Mutations in an antibody Fv designed against a Sphingomonas acyltransferase

The target is an acyltransferase from Sphingomonas, and the sequence used may be one domain of it. The binding site spans strands and loops, where charged side chains lie among alanines, prolines and a leucine.

Target sequence: MFGSSYRNLLRLKAWWLFGQLRTHVYGSFTATNPKNIRIGTNLAINHGVFLLARSGITIGDNVVLSANCMVIDARLSLDPHTPASNRDHDAAPIVIEDGAWIGAGAIILAGVTVGKNAVVAAGSVVVKDVPPGTIVGGNPAKLLRQQ

Starting Fv: VH: EVQLQESGPSLVKPSQTLSLTCSVTGDSVSRGRWSWIRKFPGNKLEYMGYIDGERKTSYHPSLKSRISITRDTSKNQYYLQLNSVTTEDTATYYCASRRGGVWGAGTTVTVSS VL: DIVLTQSPATLSVTPGDSVSLSCRASQSIGLYLHWYQQKSHESPRLLIKYASTLESGIPSRFSGSGSGTDFTLSINSVETEDFGMYFCQQSDEEPYTFGGGTKLEIK

In silico complex, binder last:
């Protein structure tokens, strides 16, 4: 009973943040710098999804973001002569194309494009582009199967 | 629609620096990865390097000591500098999106005294 | 560096023929192989990405196959506008590299 009121609030949050009315939100999510995030229609956002968009995140139509997945387009620079608290950010935009499925607990890292209808297996760490219509998995993620 | 256009000199003397500009329209230069590719006489292509993020670059190892790829978001442009050129750097230079879907028209640069 | 070897260097055909162009990588590159066409006085045009995915706007007579080290671009019923250079390119490992090209010419 109380779940439907909470889900309506979550849908309003998504609409307020992204301007998209056709969003399916199944639990609380975090979007950092939401002005740098663009989403298509029918995006499914499950509980615990985390989006960090320093450079930009673009999500296409009919994408599924499963529980506790993370989309993080930035890291600290790898300058060994600078303490971490003083390092600049390295950021590169992330694109998740139409129909992609990001598995629970998966991490998509800076500069990656996840191709159309690709599947990222649960718990994977994606450091390079995912070809369309493939399934990748592991840390670092590698091709498991071509669909 | 994203479009790319190269500009710069068509003739450069040996030992000088070659400087080229790529103007980007239809997208922000900060939101993509942008490449320089050249085609030598004899139809051989070389992927010179790219720039992405705020300052991450990747360069062909044979060019690493001479090449610089930079960008200017206020002008929506990115740049190629190639130092200490020789006649072997004579080529047609292209700017392109990293994924190769969009290319500029190309600009032919001759290195000659 | 990953070397891409294209064969044949030149392929002479009559419009209507079906052809296959080969690209072989010096090590496995998975599916990270792309095919470009370049006609005289034009910029390269992406035809196939990730070995077999047809780029939007490219005619269906073009197709790609292969994985790992051996890749093929096929053209079913060559048309007069298809004559020109064809290049493969890998994006598995930096530096990204191109093959030496195959010239498709009219017999």
């Amino acid at each position: 009973m109380f779940g439907s009121s909470y889900r309506n609030l979550l849908r309003l949050k998504a609409w307020w943040l992204f301007g998209q009315l056709r969003t399916h939100v199944y639990g609380s999510f975090t979007a950092t710098n939401p002005k740098n995030i663009r989403i298509g229609t029918n995006l499914a956002i499950n509980h615990g999804v985390f989006l960090l968009a320093r450079s930009g995140i673009t999500i296409g139509d009919n994408v599924v973001l499963s529980a506790n997945c993370m989309v993080i387009d930035a890291r600290l620079s790898l300058d060994p002569h600078t303490p971490a608290s003083n390092r600049d950010h390295d950021a590169a935009p992330i694109v998740i194309e139409d129909g992609a499925w990001i598995g629970a607990g998966a991490i998509i890292l800076a500069g990656v494009t996840v191709g159309k209808n690709a599947v990222v297996a649960a718990g994977s760490v994606v450091v390079k582009d995912v070809p369309p219509g493939t399934i990748v998995g592991g840390n670092p993620a590698k091709l498991l199967r071509q669909q | 629609e994203v479009q790319l256009q190269e500009s710069g000199p068509s003739l450069v003397k040996p030992s000088q620096t070659l400087s080229l500009t790529c103007s980007v329209t239809g997208d922000s230069v900060s939101r993509g990865r942008w490449s320089w590719i050249r085609k030598f006489p004899g139809n051989k292509l070389e992927y010179m390097g790219y720039i992405d993020g705020e300052r991450k670059t990747s360069y062909h190892p044979s060019l690493k000591s001479r090449i610089s790829i930079t960008r200017d978001t206020s002008k929506n442009q990115y740049y190629l500098q190639l130092n200490s050129v020789t006649t072997e750097d004579t080529a047609t230079y292209y700017c392109a999106s990293r994924r190769g879907g969009v290319w500029g028209a190309g600009t032919t640069v001759t290195v000659s005294s | 560096d990953i070397v891409l070897t294209q064969s044949p260097a030149t392929l002479s055909v009559t419009p209507g023929d079906s052809v296959s162009l080969s690209c072989r990588a010096s090590q496995s590159i998975g599916l990270y192989l792309h095919w470009y066409q370049q006609k005289s006085h034009e910029s390269p045009r992406l035809l196939i990405k990730y070995a077999s995915t047809l780029e939007s706007g490219i005619p269906s007579r073009f197709s790609g196959s292969g994985s790992g080290t051996d890749f093929t671009l096929s053209i079913n019923s060559v048309e007069t506008e298809d004559f020109g250079m064809y290049f493969c390119q890998q994006s598995d490992e930096e530096p990204y590299t191109f093959g030496g090209g195959t010239k498709l010419e009219i017999k």

Binder residues carry the prefix H: (heavy chain) or L: (light chain) and are numbered sequentially along each chain, not by an antibody scheme. Target residues have no prefix. All structures and binding outcomes here are computed, and none is measured experimentally.

In the starting model, CDR-H2 meets D88 and A91, CDR-H3 reaches T113 and D129, and the light chain covers K128, D129, P131, P132, L143 and Q146. Each step mutates the running best, initially this Fv, and is compared with it.

1. With L:G30→E and L:S52→N, predicted binding is improved. In CDR-L1, the glycine has no stable contact, whereas the glutamate rests against L143. In CDR-L2, the serine only grazes Q146, while the longer asparagine hydrogen-bonds to it. Added reach at either position could explain the gain, and both mutations are carried forward.

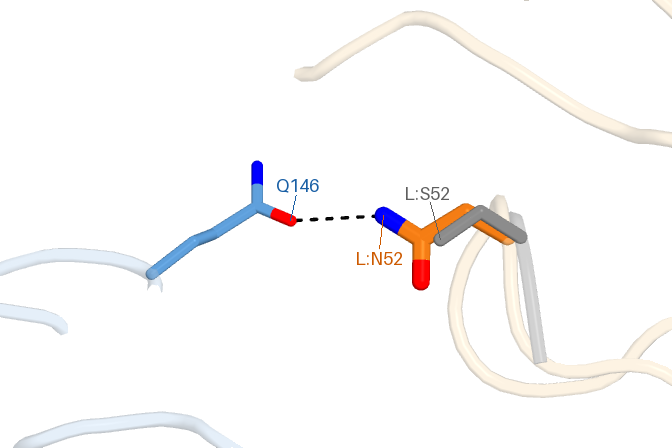
L:S52→N beside target Q146, with the old side chain in gray, the new one in orange and the target residue in blue. Throughout, dashed lines are the polar contacts of just the one model drawn; some don't hold up in repeat predictions, and the text doesn't count them.

2. The variant carrying H:G53→W and L:L31→V is predicted to bind worse and is dropped. The CDR-H2 glycine lightly touches A91, A92 and P93, while tryptophan packs against D90, A92 and A110. The CDR-L1 valine keeps the leucine's contacts with L143 and Q146 and adds P131. The pose shifts, perhaps to accommodate the indole, and despite gains such as a salt bridge from H:E54 to R75, H:R33 loses hydrogen bonds to G111 and T113.

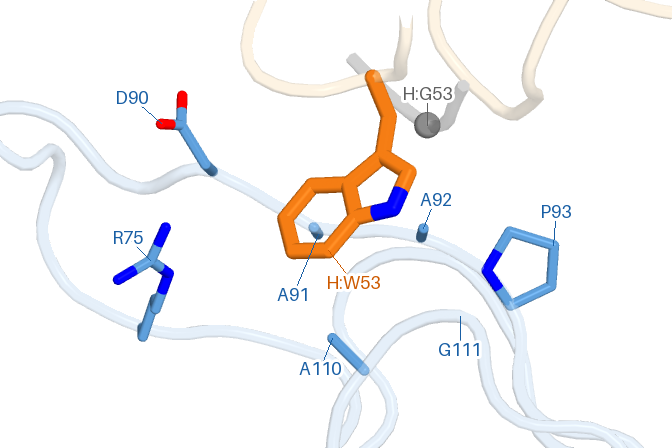
H:G53→W among target residues including D90, A91, A92, P93 and A110.

3. After L:E30→L and L:N52→D, predicted binding is greatly reduced, so the running best stands. The contact with L143 and the hydrogen bond to Q146 both disappear, as does the bond from H:R33 to T113. Neither new residue engages the target steadily: even with L143 nearby, a more hydrophobic side chain does not guarantee packing.

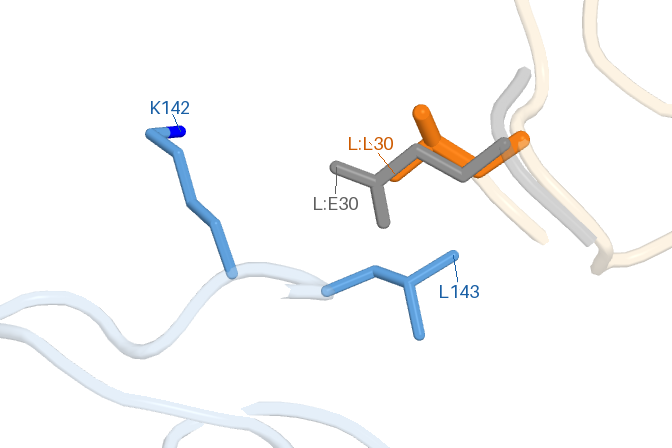
L:E30→L with target K142 and L143.

4. Two neighboring CDR-L1 mutations, L:L31→N and L:Y32→Q, give a variant predicted to bind far worse, which is set aside. In the running best, the leucine lies against L143 and Q146, and the tyrosine contacts K128 and P131 while hydrogen-bonding to the D129 backbone. The variant cannot be placed reliably on the target, possibly because polar amides replace so much nonpolar surface.

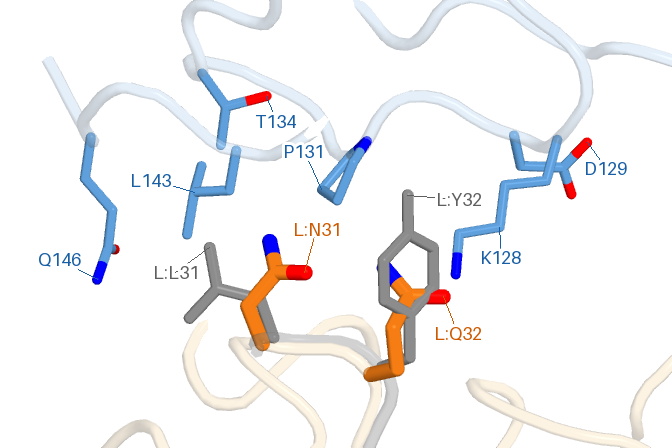
L:L31→N and L:Y32→Q laid onto the earlier design's pose, near target K128, D129, P131, L143 and Q146.

5. L:Y50→V is paired with L:D92→N, and predicted binding is sharply reduced. The CDR-L2 tyrosine normally hydrogen-bonds to D129 and covers P131 and P132, while the CDR-L3 aspartate holds K128 through a salt bridge and a backbone hydrogen bond. No dependable pose emerges, so the missing ring, hydroxyl and charge are only plausible causes. Neither mutation is kept.

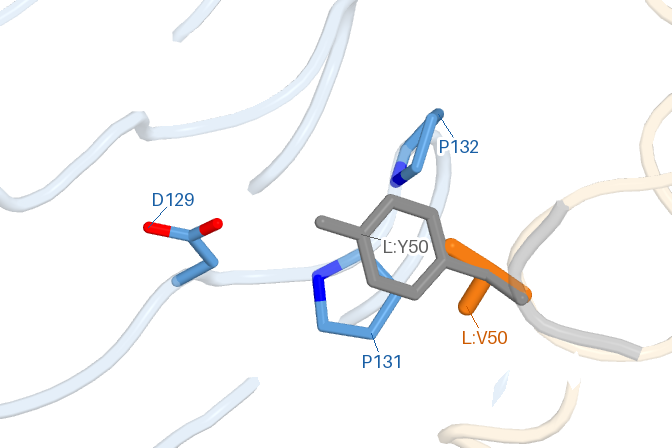
L:Y50→V laid onto the earlier design's pose, with target D129, P131 and P132.

6. With H:D52→F and H:R99→Y, the Fv is predicted to bind better and becomes the running best. In CDR-H2, an aspartate that skims A92 and G111 gives way to a ring seated on A92, P93 and G111. In CDR-H3, the arginine's contacts with T113 and salt bridge to D129 are exchanged for a faint touch on D129, and H:R33 loses its bonds to G111 and T113. Covering the uncharged patch may outweigh these losses, though neither mutation is tested alone.

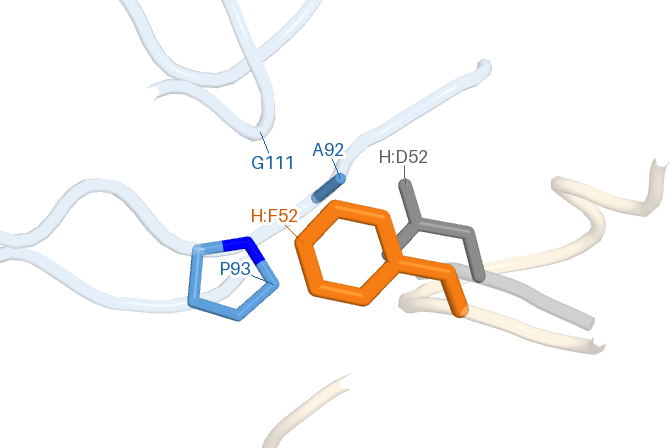
H:D52→F with target A92, P93 and G111.

7. The combination of H:G32→V and L:Y50→Q is predicted to bind worse and is discarded. The CDR-H1 glycine's marginal contact with P93 vanishes with valine. The glutamine still meets P131 but lacks the tyrosine's contact with P132 and hydrogen bond to D129, which seems the more consequential loss.

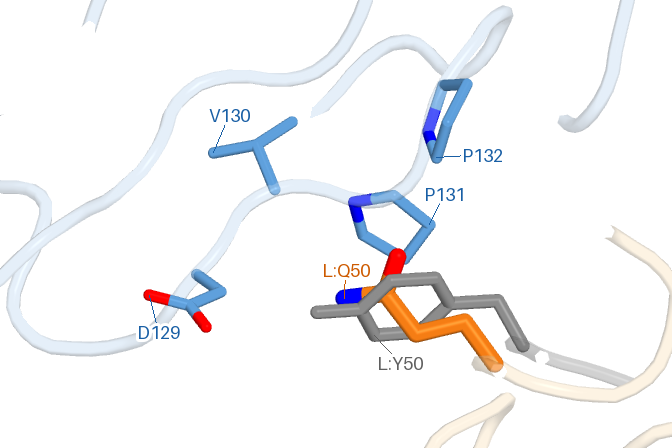
L:Y50→Q with target D129, V130, P131 and P132.

8. When H:R98→E accompanies L:Y50→V, predicted binding is greatly reduced, and neither is retained. The CDR-H3 arginine forms a salt bridge with D129 and hydrogen bonds to T113 and the G111 backbone. The variant's placement is too uncertain to assign contacts, but glutamate would be expected to repel D129, and valine cannot supply the tyrosine's hydrogen bond to that same carboxylate.

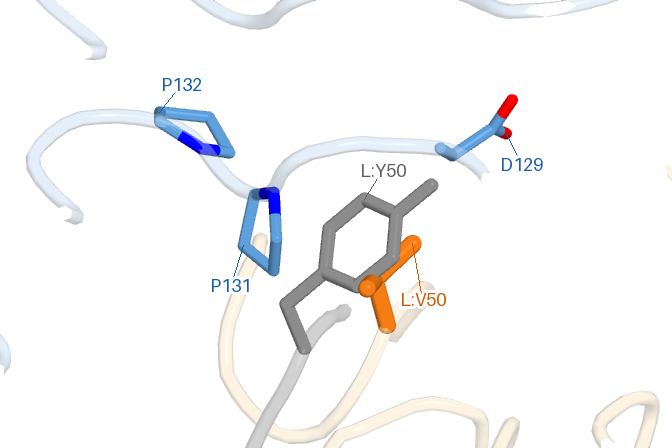
L:Y50→V beside target D129, P131 and P132.

9. H:F52→Q and L:E30→D leave predicted binding essentially unchanged, and the running best stays. Glutamine keeps the packing against A92 and G111 and loses P93, but adds a hydrogen bond to the G111 backbone, which may compensate. H:K56 also gains contact with A92. In the light chain, glutamate only brushes K142 and L143 at this stage, and aspartate brushes L143.

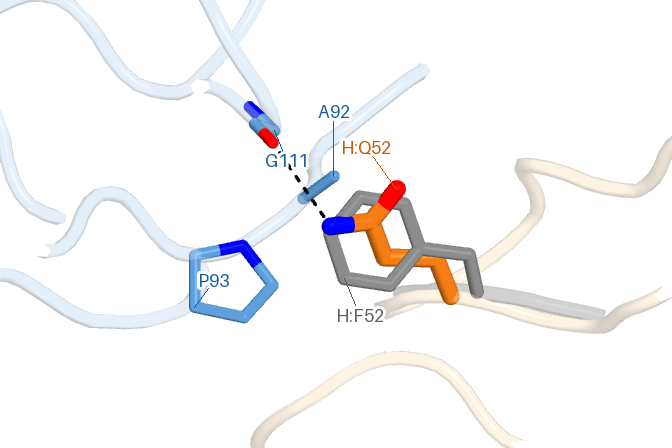
H:F52→Q with target A92, P93 and G111.

10. An Fv bearing H:G53→I and L:Y50→W is predicted to bind far worse and is not pursued. Tryptophan preserves the packing on P131 and P132 but not the hydrogen bond to D129, suggesting that a ring alone is insufficient. Isoleucine presses on D90, A91 and A92 where glycine makes only light contact. Meanwhile H:F52 loses P93, and H:E54 loses its salt bridge to R54 and its backbone hydrogen bond with A91, as though the added bulk displaces the loop.

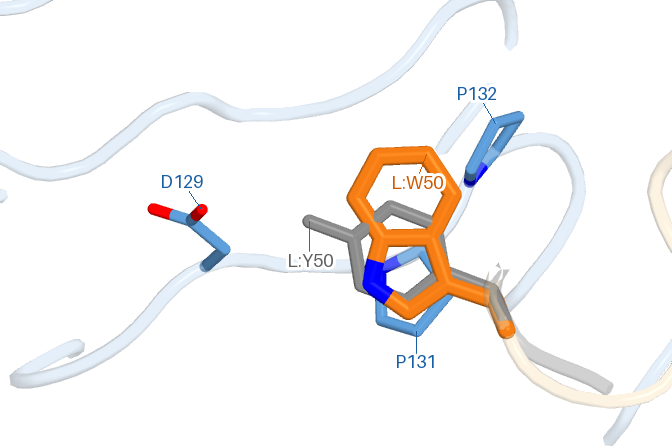
L:Y50→W with target D129, P131 and P132.

11. H:F52→D and L:E30→G restore two starting residues, and predicted binding is reduced. Aspartate merely skims the patch that phenylalanine covers, H:E54 stops packing against A91, and glycine gives up the glutamate's light contact with K142 and L143. This suggests that at least one of H:F52 and L:E30 contributes, and both remain in place.

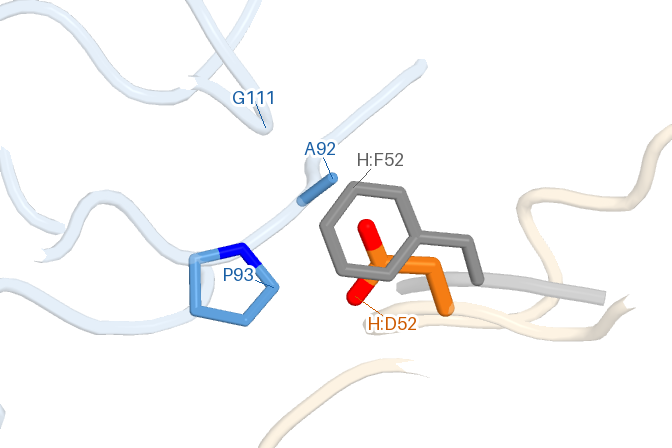
H:F52→D with target A92, P93 and G111.

12. With H:F52→M and H:Y99→H, the variant is predicted to bind about as well as the running best, which is retained. Methionine contacts A92 and G111, though not P93, and histidine, like tyrosine, only just reaches D129. Together with step 9, this suggests that H:52 accepts various sizeable, uncharged side chains.

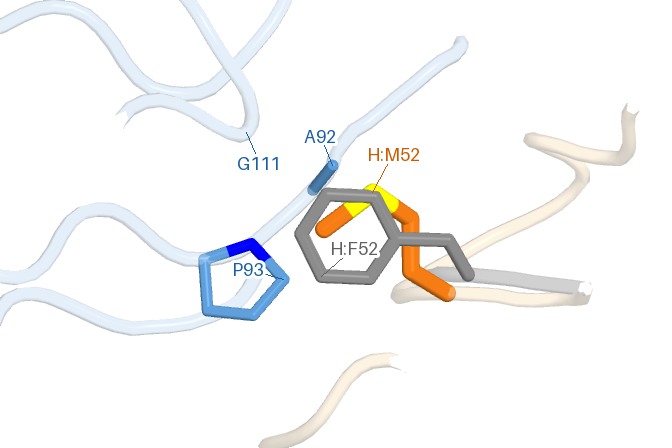
H:F52→M with target A92, P93 and G111.

13. Following L:Y32→E and L:Y50→M, predicted binding is strongly reduced, and the pair is rejected. Between them, the tyrosines cover K128, D129, P131 and P132 and hydrogen-bond to D129. The variant has no trustworthy pose. Losing both rings and hydroxyls, while placing a negative charge near D129, is a likely explanation.

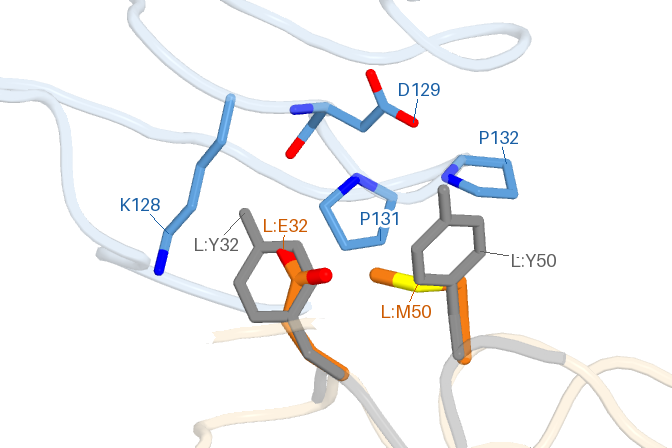
L:Y32→E and L:Y50→M laid onto the earlier design's pose, with target K128, D129, P131 and P132.

14. H:G53→S together with L:D92→S yields a design predicted to bind worse, so neither is adopted. The light-chain serine loses the salt bridge and hydrogen bond to K128, although L:E30 now pairs with that lysine. The heavy-chain serine grazes only A91, yet H:F52 and H:E54 lose the same contacts as in step 10. Even a small side chain at H:53 may therefore disturb the loop.

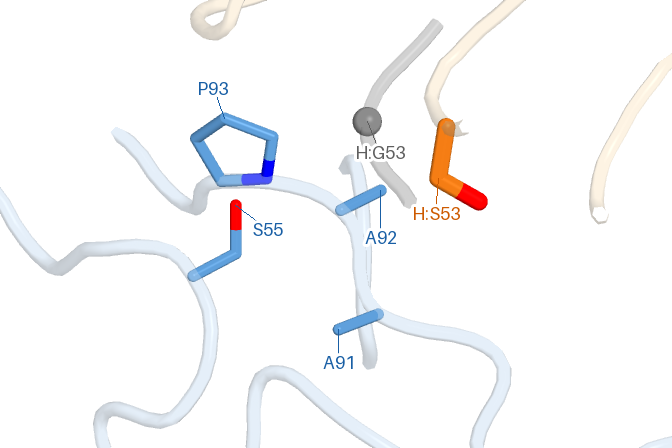
H:G53→S with target S55, A91, A92 and P93.

15. With H:R33→L and H:K56→I, predicted binding is improved, and both mutations enter the running best. In CDR-H1, the arginine only brushes D129, and the leucine has no lasting contact. In CDR-H2, a lysine without a steady partner becomes an isoleucine lying against D90 and A91. H:R55 gains a salt bridge to D90, and H:Y99 settles against D129. The new packing is a plausible cause, but an indirect effect of H:L33 cannot be excluded.

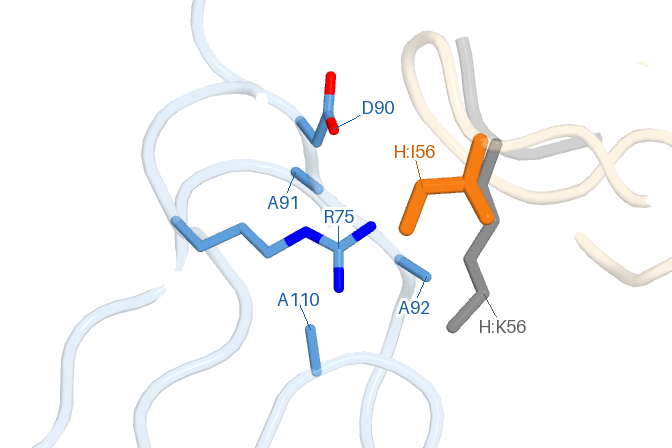
H:K56→I with target R75, D90, A91, A92 and A110.

16. The variant with H:G53→S and H:R98→W is predicted to bind far worse and is not kept. Its position on the target is uncertain, so new contacts cannot be read. Tryptophan cannot reproduce the arginine's salt bridge to D129 and may also forfeit its hydrogen bond to the G111 backbone, while serine may again unsettle CDR-H2.

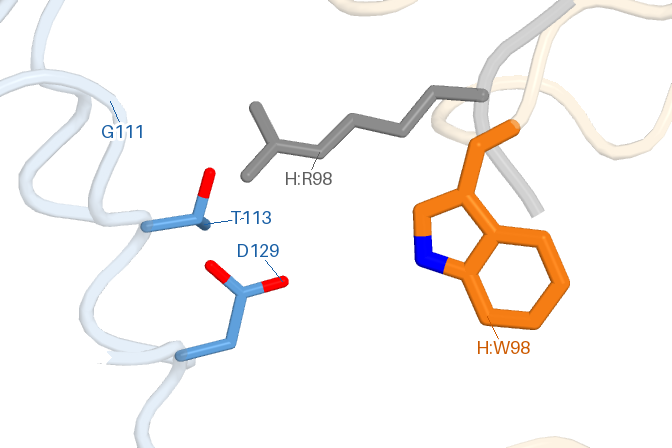
H:R98→W with target G111, T113 and D129.

The overall best design comes from step 15. It carries H:R33→L, H:D52→F, H:K56→I, H:R99→Y, L:G30→E and L:S52→N, has a confidently modelled interface, and is predicted to bind far better than the starting Fv.

Final Fv: VH: EVQLQESGPSLVKPSQTLSLTCSVTGDSVSRGLWSWIRKFPGNKLEYMGYIFGERITSYHPSLKSRISITRDTSKNQYYLQLNSVTTEDTATYYCASRYGGVWGAGTTVTVSS VL: DIVLTQSPATLSVTPGDSVSLSCRASQSIELYLHWYQQKSHESPRLLIKYANTLESGIPSRFSGSGSGTDFTLSINSVETEDFGMYFCQQSDEEPYTFGGGTKLEIK

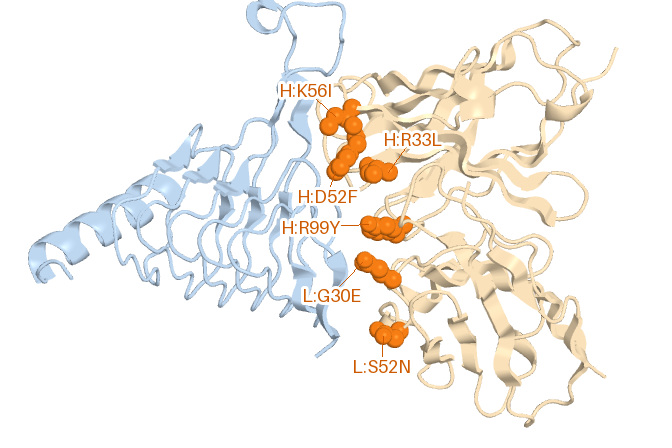
The whole final complex, with the target in pale blue, the binder in pale orange and the side chains that differ from the start as orange spheres.

The predictions favor a binder centered on the target stretch from K128 to P132, although the paired mutations make each position's role an inference. D129 is best met by a positive charge at H:R98 and hydrogen bonds from L:Y32 and L:Y50, whose rings cover the nearby prolines. K128 suits an acidic partner at L:D92. H:Y99 also bonds to D129 in the final model, but its position appears more tolerant.

Around this core, the predictions favor a sizeable uncharged residue at H:52, isoleucine at H:56 together with leucine at H:33, and glycine at H:53, with H:E54 paired to R54 and H:R55 to D88 and D90. Near L143 and Q146, they favor an acidic residue at L:30, leucine at L:31 and a hydrogen-bonding amide at L:52. The changes to avoid are replacing L:Y32 or L:Y50, removing the charge at H:98 or L:92, returning aspartate to H:52, and adding a side chain at H:53, even one that makes new contacts of its own.